# Designing a minibinder for the strand and helix of RusA

A tryptophan on a helix is the landmark of this site on the endodeoxyribonuclease RusA, from Gammaproteobacteria. Beside that helix runs a β-strand, which a 91-residue minibinder pairs with through its own first strand. Every structure and effect on binding described here is computed rather than measured.

Target sequence: MTGKPHRLVIEVYGIPGPQGSKRFVGMRGGRGVMVESSAKVKPWREAVKWAAREAMASVGMTGPLDGPLRVRLTFTLPKPKSAPKTRVTYPDRKPDGSKLQRSTEDALTDAGVWADDARVVEWIGAKRFPNEGDGALDAPGVRIVVEVMA

Starting binder: MVKGKKMSEEDQKKIGKRLKEAVENSKEKITTRELRKLAYKLAKEVAKKNGREINIKFAIIFEKDGKTYINYRILLTGYKEPAKIQVIKPN

Folding the sequences together gives this model.
Amino acid sequence: MTGKPHRLVIEVYGIPGPQGSKRFVGMRGGRGVMVESSAKVKPWREAVKWAAREAMASVGMTGPLDGPLRVRLTFTLPKPKSAPKTRVTYPDRKPDGSKLQRSTEDALTDAGVWADDARVVEWIGAKRFPNEGDGALDAPGVRIVVEVMA
Amino acid sequence: MVKGKKMSEEDQKKIGKRLKEAVENSKEKITTRELRKLAYKLAKEVAKKNGREINIKFAIIFEKDGKTYINYRILLTGYKEPAKIQVIKPN
Repeated sequence: MTGKPHRLVIEVYGIPGPQGSKRFVGMRGGRGVMVESSAKVKPWREAVKWAAREAMASVGMTGPLDGPLRVRLTFTLPKPKSAPKTRVTYPDRKPDGSKLQRSTEDALTDAGVWADDARVVEWIGAKRFPNEGDGALDAPGVRIVVEVMA
Repeated sequence: MVKGKKMSEEDQKKIGKRLKEAVENSKEKITTRELRKLAYKLAKEVAKKNGREINIKFAIIFEKDGKTYINYRILLTGYKEPAKIQVIKPN
């Protein structure tokens, strides 16, 4: 009877693909043509969408979560070989956290995790290196936590 | 059917059994991280035996009735459906 969990956790492995800027490349038949500027975003969004659909099925969801919702996205990115081994450090370079969040949230919307992304009233994003900090995975990917805030 | 739809049921069950044994035999300290490492190590071994690689892997984690459920989904290259492997541990 409880087909809608209060909390859903999805861990997806792979190099996260940031939402890229679309570039205008010309006119075709009187309309502008736009192309995605990040070659990795399509495979990433497809992986997240698939994982979200499987998660919904696994917990018995028959429809989207109702709001209000909190979403937490903790991205794990590859750690440079030059980074310190004995202390936590943070990935403060590209890709931009906001672009990673956009591509991932778009995939969650496409999967039907929520009826409308307006239901999300708190969004928390983080970038981590493997095994460093709350929510970090042991390899590149994302930990997705979606919570119903009551 | 078409060229290999998914990891064989025997291999999926073997991985699941190994994960269940790890939970049962642990000193009550096995973590989701340790289980994940074992799950993907075993999946890589199965992939290699079949001349394949892991294409997509993800996990769904939820709690129910004082237990943590971990559902692994592992798609090998060339297959159309993921392996579905579940392990259950106490909270």

Each design makes substitutions in the running best, which at first is the starting binder.

## The sheet facing the target helix

Would the F58P variant bind the target more weakly than the running best, or more strongly? Prediction: far more weakly, most likely.

Binder Phe58 sits in the pairing strand and rests against target Val12, Trp50, Ala51 and Glu54. With proline, the binder cannot be placed reliably on the target. Proline lacks an amide hydrogen and restricts the backbone, so it probably distorts the strand.

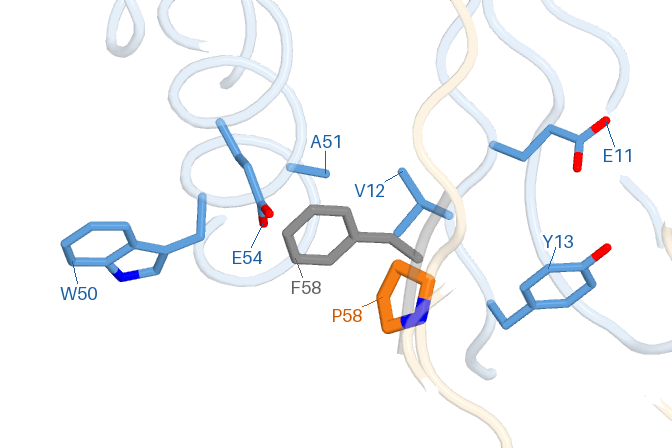
F58P is shown with the old side chain in gray, the new one in orange, and target Glu11, Val12, Tyr13, Trp50, Ala51 and Glu54 in blue. Dashes in these pictures mark polar contacts in a single prediction; only those that persist from model to model count as bonds in the text.

Can N71D be regarded as beneficial for engagement of the target? Prediction: yes, it is beneficial, and this design becomes the running best.

On the binder's second strand, Asn71 hydrogen-bonds to target Ser58, and aspartate keeps that bond. Elsewhere, binder Ile56 gains contact with target Lys42. A carboxylate may accept the serine's hydrogen bond more strongly than an amide does, though the contacts do not settle the cause.

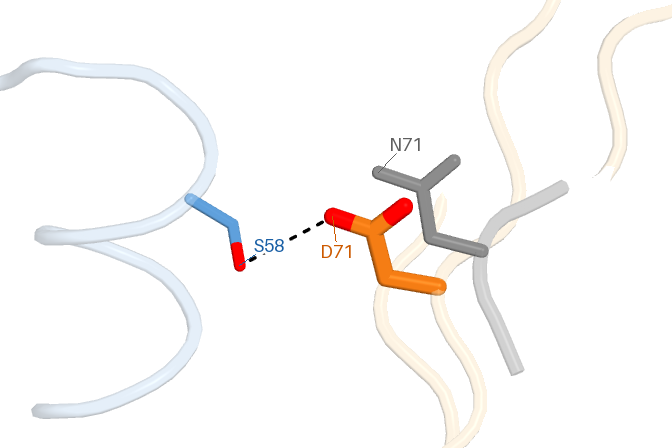
N71D is shown beside target Ser58.

Is N55Q/F58A harmful or helpful to the complex? Prediction: helpful, and both substitutions are carried forward.

In the binder's first strand, Gln55 gives up the hydrogen bond that Asn55 makes to the backbone of target Lys40. Binder Ala58 keeps only target Val12 among the phenylalanine's partners. Meanwhile, binder Arg73 settles against target Trp50 and Glu54, and binder Asp71 against target Ser58. That serine loses its contacts with binder Phe62 and Arg73, and the contact with target Lys42 disappears. Removing the ring may let the second strand approach the helix, but neither substitution is tested alone, so neither earns the credit.

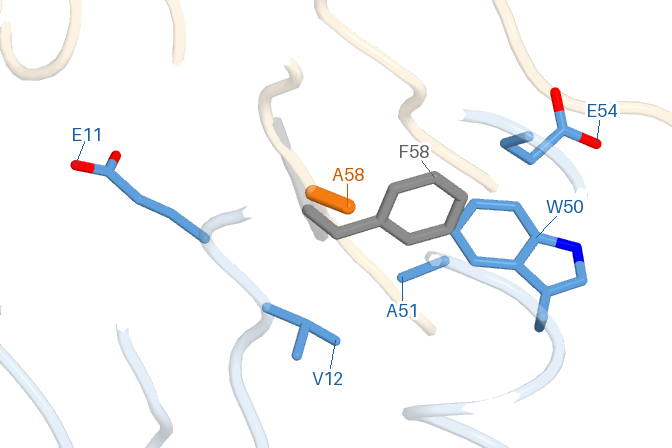
F58A is shown among target Glu11, Val12, Trp50, Ala51 and Glu54.

Would the R73W variant bind more weakly than the running best, or more strongly? Prediction: much more weakly, so arginine stays.

Tryptophan at this second-strand position still lies against target Trp50 and Glu54, but cannot form arginine's salt bridge to the glutamate. Binder Ile56 loses target Trp50, and binder Ala58 trades target Val12 for Trp50. These shifts suggest that a broad, rigid ring disturbs the fit of its neighbours.

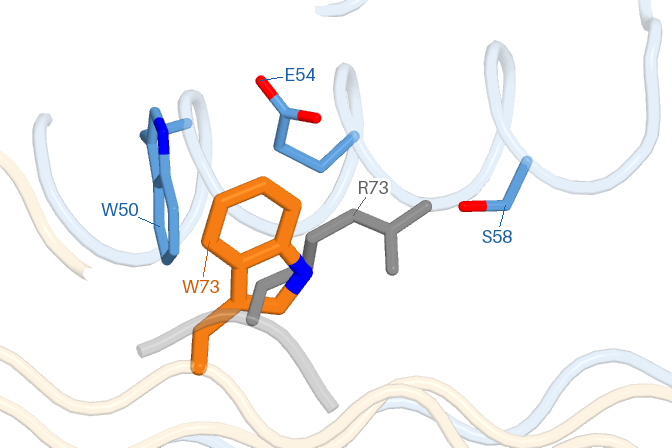
R73W is shown with target Trp50, Glu54 and Ser58.

## Around the target's Glu11 and Tyr13

Can K57L/A58E be regarded as beneficial for engaging the target? Prediction: no, it is strongly detrimental and is dropped.

Binder Lys57 pairs its backbone with target Tyr13 and also leans on that residue, while binder Ala58 touches target Val12. The variant yields no dependable model of the complex. Burying a glutamate beside the valine is a plausible cause, although losing the lysine could also matter.

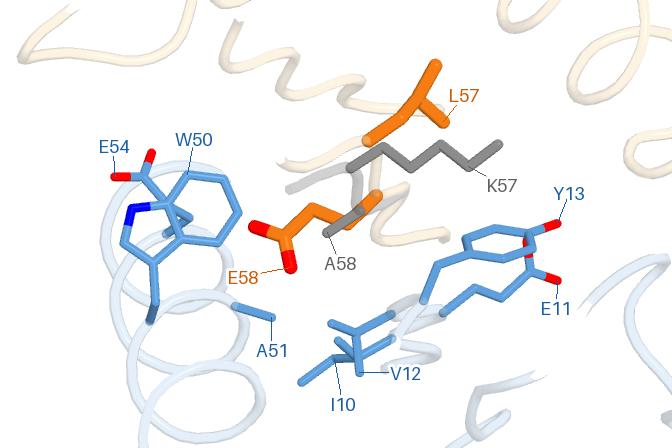
K57L/A58E is laid onto the earlier design's pose, near target Glu11, Val12, Tyr13, Trp50 and Glu54.

Is R36Y harmful or helpful to the complex? Prediction: very harmful, and the running best is unchanged.

From the binder's second helix, Arg36 forms a salt bridge with target Glu11, and both hydrogen-bonds to and lies against target Tyr13. With tyrosine in its place, the binder's position becomes uncertain. A stiff, neutral ring probably makes a poor substitute for a flexible, positive side chain next to a glutamate.

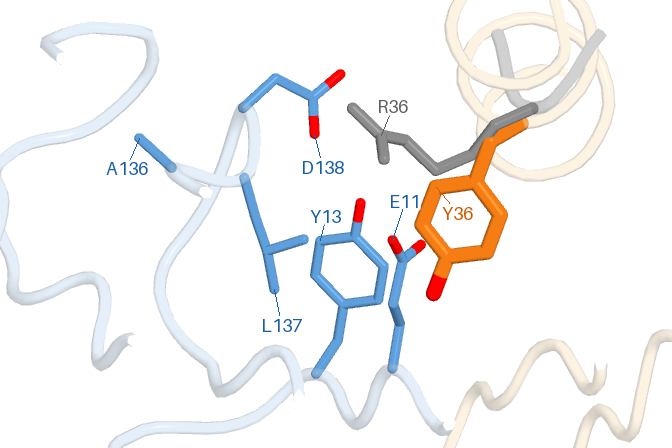
R36Y is shown with target Glu11, Tyr13, Ala136, Leu137 and Asp138.

Would the A59S variant bind more weakly than the running best, or more strongly? Prediction: more strongly, most likely, making it the new running best.

Binder Ala59, in the middle of the pairing strand, shares a backbone hydrogen bond with target Glu11. Serine preserves it and also nestles against the glutamate, while binder Ala58 gains contact with target Ala51. A small polar side chain seems to suit this charged neighbour without upsetting the pairing.

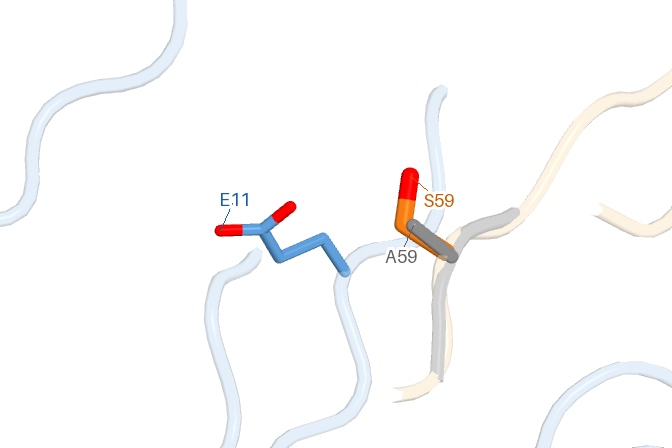
A59S is shown beside target Glu11.

Can R36W be regarded as beneficial for engagement of the target? Prediction: no, it is detrimental, so the binder's helix keeps its arginine.

Tryptophan retains the hydrogen bond and packing with target Tyr13 and adds a hydrogen bond to target Asp138. However, the salt bridge to target Glu11 is gone, and among other shifts binder Tyr40 loses touch with target Tyr13. Taken with R36Y, this suggests that aromatic contacts do not make up for the missing positive charge.

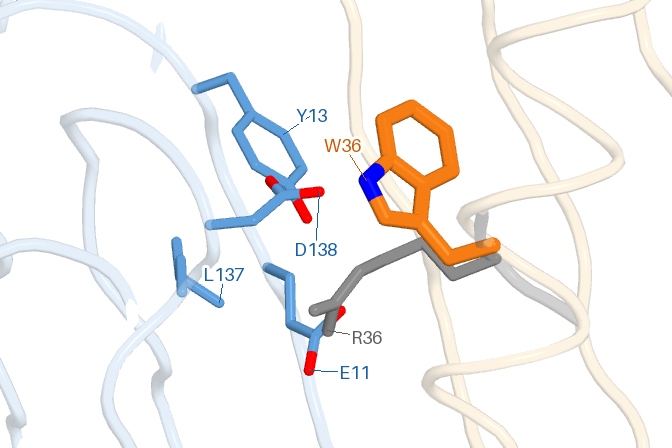
R36W is shown with target Glu11, Tyr13, Leu137 and Asp138.

## Near the end of the target helix

Is R73Y harmful or helpful to the complex? Prediction: harmful by a wide margin, and it is not kept.

Tyrosine on the binder's second strand still contacts target Trp50 and Glu54, and replaces the salt bridge with hydrogen bonds to target Glu54 and Ser58. Yet binder Ala58 parts from target Val12 and Ala51, and binder Ile56 from target Ala47. As with tryptophan, the ring appears to find local partners at the expense of the first strand's fit.

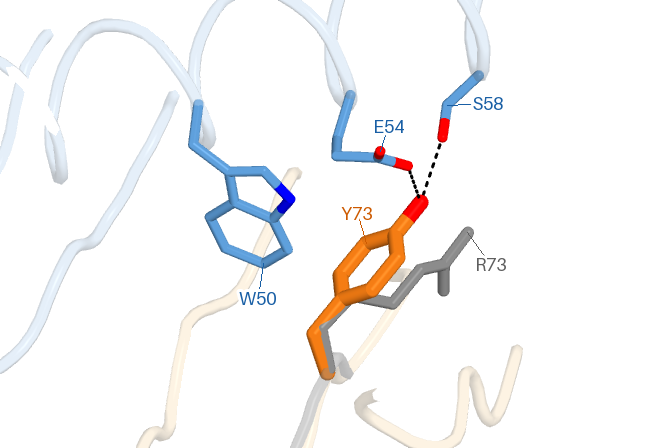
R73Y is shown with the old binder laid onto the new pose, beside target Trp50, Glu54 and Ser58.

Would the F62G variant bind more weakly than the running best, or more strongly? Prediction: more weakly, most likely, so phenylalanine stays.

Binder Phe62, toward the end of the pairing strand, covers target Ser58 and Val59, whereas glycine makes no lasting contact. New contacts elsewhere, such as binder Leu75 with target Trp50, come alongside losses, such as binder Ala58 with target Val12. The likely cost is uncovered hydrophobic surface, and glycine's flexibility may also loosen the strand.

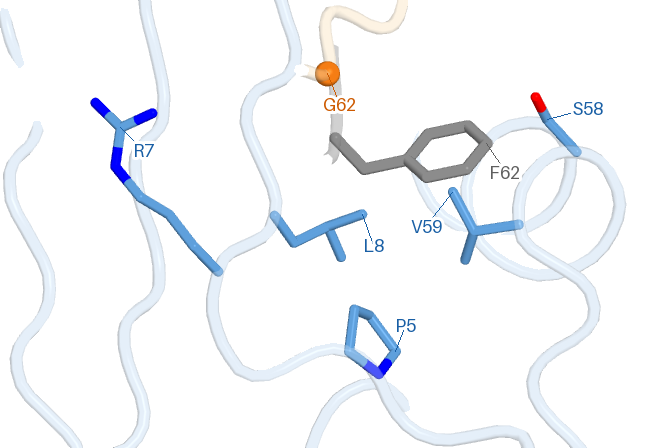
F62G is shown with target Pro5, Arg7, Leu8, Ser58 and Val59.

## On either side of the paired strands

Can R36K be regarded as beneficial for engaging the target? Prediction: no, it is inconsequential, and the running best keeps arginine.

From the binder's second helix, lysine reproduces the salt bridge to target Glu11 as well as the hydrogen bond and packing with target Tyr13. Set against the aromatic substitutions, this suggests that the position needs a long, positive side chain, and that either basic residue will serve.

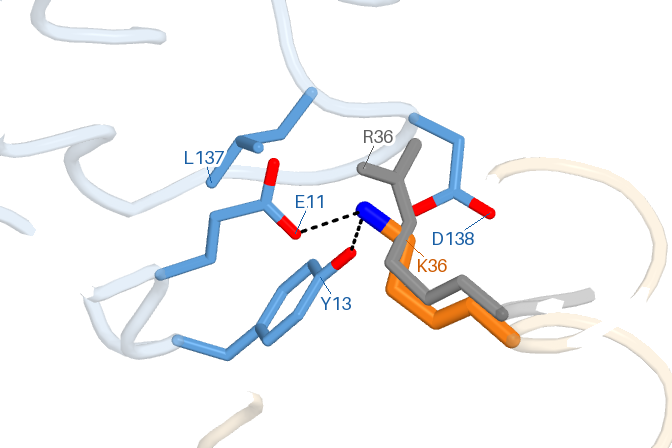
R36K is shown with target Glu11, Tyr13, Leu137 and Asp138.

Is I56T harmful or helpful to the complex? Prediction: neither; it is roughly neutral and is not carried forward.

Binder Ile56, early in the pairing strand, touches target Ala47 and Trp50. Threonine lets go of the alanine but stays against the tryptophan. Both side chains are β-branched and comfortable in strands, which may explain the tolerance, and the alanine contact looks dispensable.

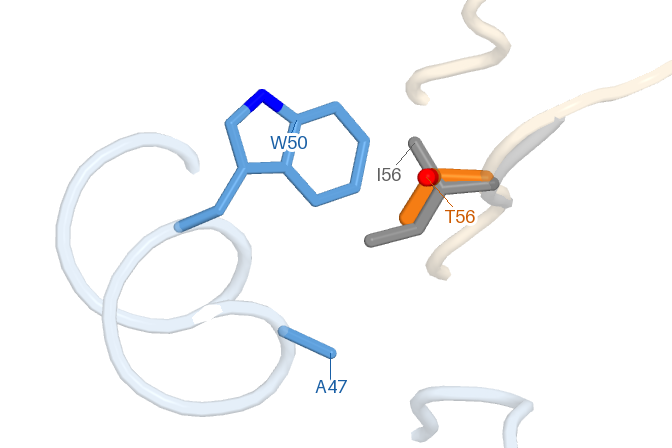
I56T is shown with target Ala47 and Trp50.

## The middle of the binder's sheet

Would the A58Q/D71E variant bind more weakly than the running best, or more strongly? Prediction: far more weakly, and neither substitution is kept.

Binder Ala58 fits against target Val12 and Ala51, while binder Asp71 touches and hydrogen-bonds to target Ser58. With both side chains lengthened, no trustworthy arrangement of the complex emerges. Glutamine may push a polar group into a hydrophobic gap, or glutamate may overshoot the serine; this design cannot separate the possibilities.

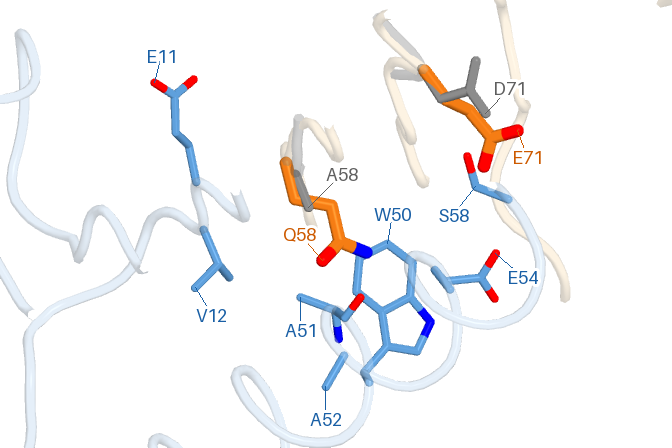
A58Q/D71E is laid onto the earlier design's pose, near target Val12, Trp50, Ala51, Glu54 and Ser58.

Can R73L be regarded as beneficial for engagement of the target? Prediction: no, it makes little difference, so arginine remains.

Leucine on the second strand forfeits the salt bridge but still lies against target Trp50 and Glu54. It also reaches target Ala51, which binder Ala58 releases, and binder Arg33 gains a salt bridge to target Asp138. Charge at binder position 73 therefore seems optional, pointing to ring shape and bulk as the trouble with tryptophan and tyrosine.

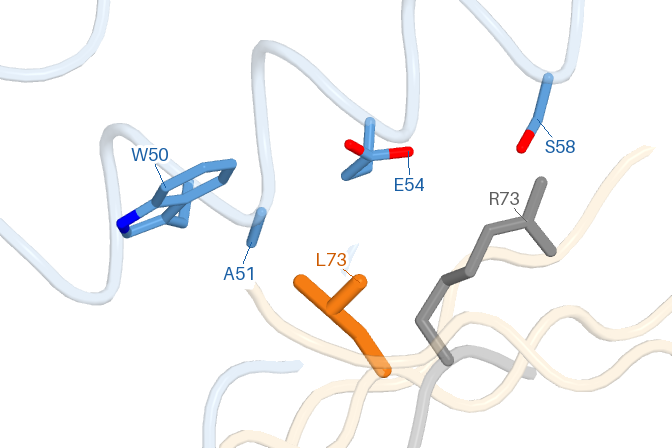
R73L is shown with target Trp50, Ala51, Glu54 and Ser58.

Is S59P harmful or helpful to the complex? Prediction: severely harmful, and serine stays.

Binder Ser59 sits against target Glu11 and pairs with its backbone. With proline, the model finds no convincing way to seat the binder. Unlike alanine and serine, proline cannot donate a backbone hydrogen bond, so it probably breaks the strand pairing at its centre.

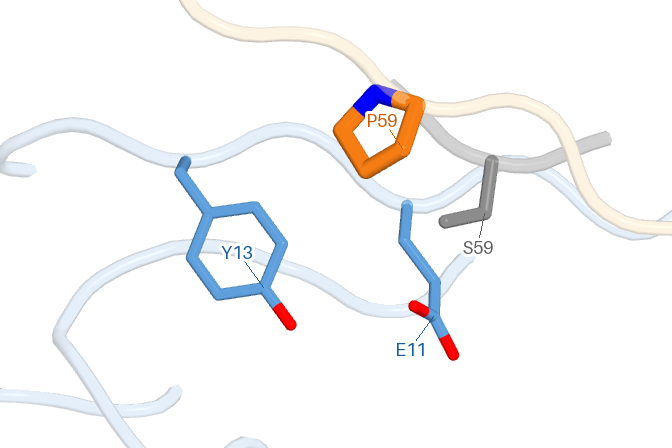
S59P is shown with target Glu11 and Tyr13.

## The whole interface

The best design overall carries N55Q/F58A/A59S/N71D. It is predicted to bind far better than the starting binder, and its interface is modelled with confidence.

Final binder: MVKGKKMSEEDQKKIGKRLKEAVENSKEKITTRELRKLAYKLAKEVAKKNGREIQIKASIIFEKDGKTYIDYRILLTGYKEPAKIQVIKPN

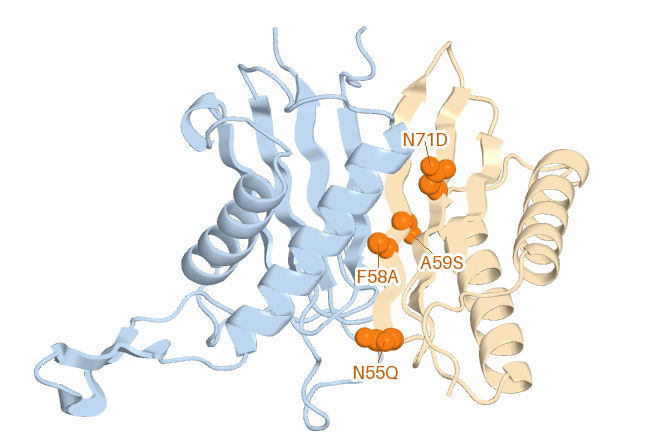
The final complex is shown with the target in pale blue, the binder in pale orange, and side chains that differ from the start as orange spheres.

The predictions favor a regular binder strand whose positions 57, 59 and 61 pair with the backbone of target Tyr13, Glu11 and Val9. Along that binder strand, they prefer serine to alanine at 59 and phenylalanine to glycine at 62, and accept isoleucine or threonine at 56, against target Trp50. Alanine does well at binder position 58, at least alongside binder Gln55.

Around the strand, they favor a long, positive side chain at binder position 36 for target Glu11 and Tyr13, aspartate at binder position 71 for target Ser58, and arginine or leucine at binder position 73 for target Trp50 and Glu54. They argue against proline in the pairing strand, aromatic rings at binder positions 36 and 73, and, less certainly, long polar side chains at binder position 58.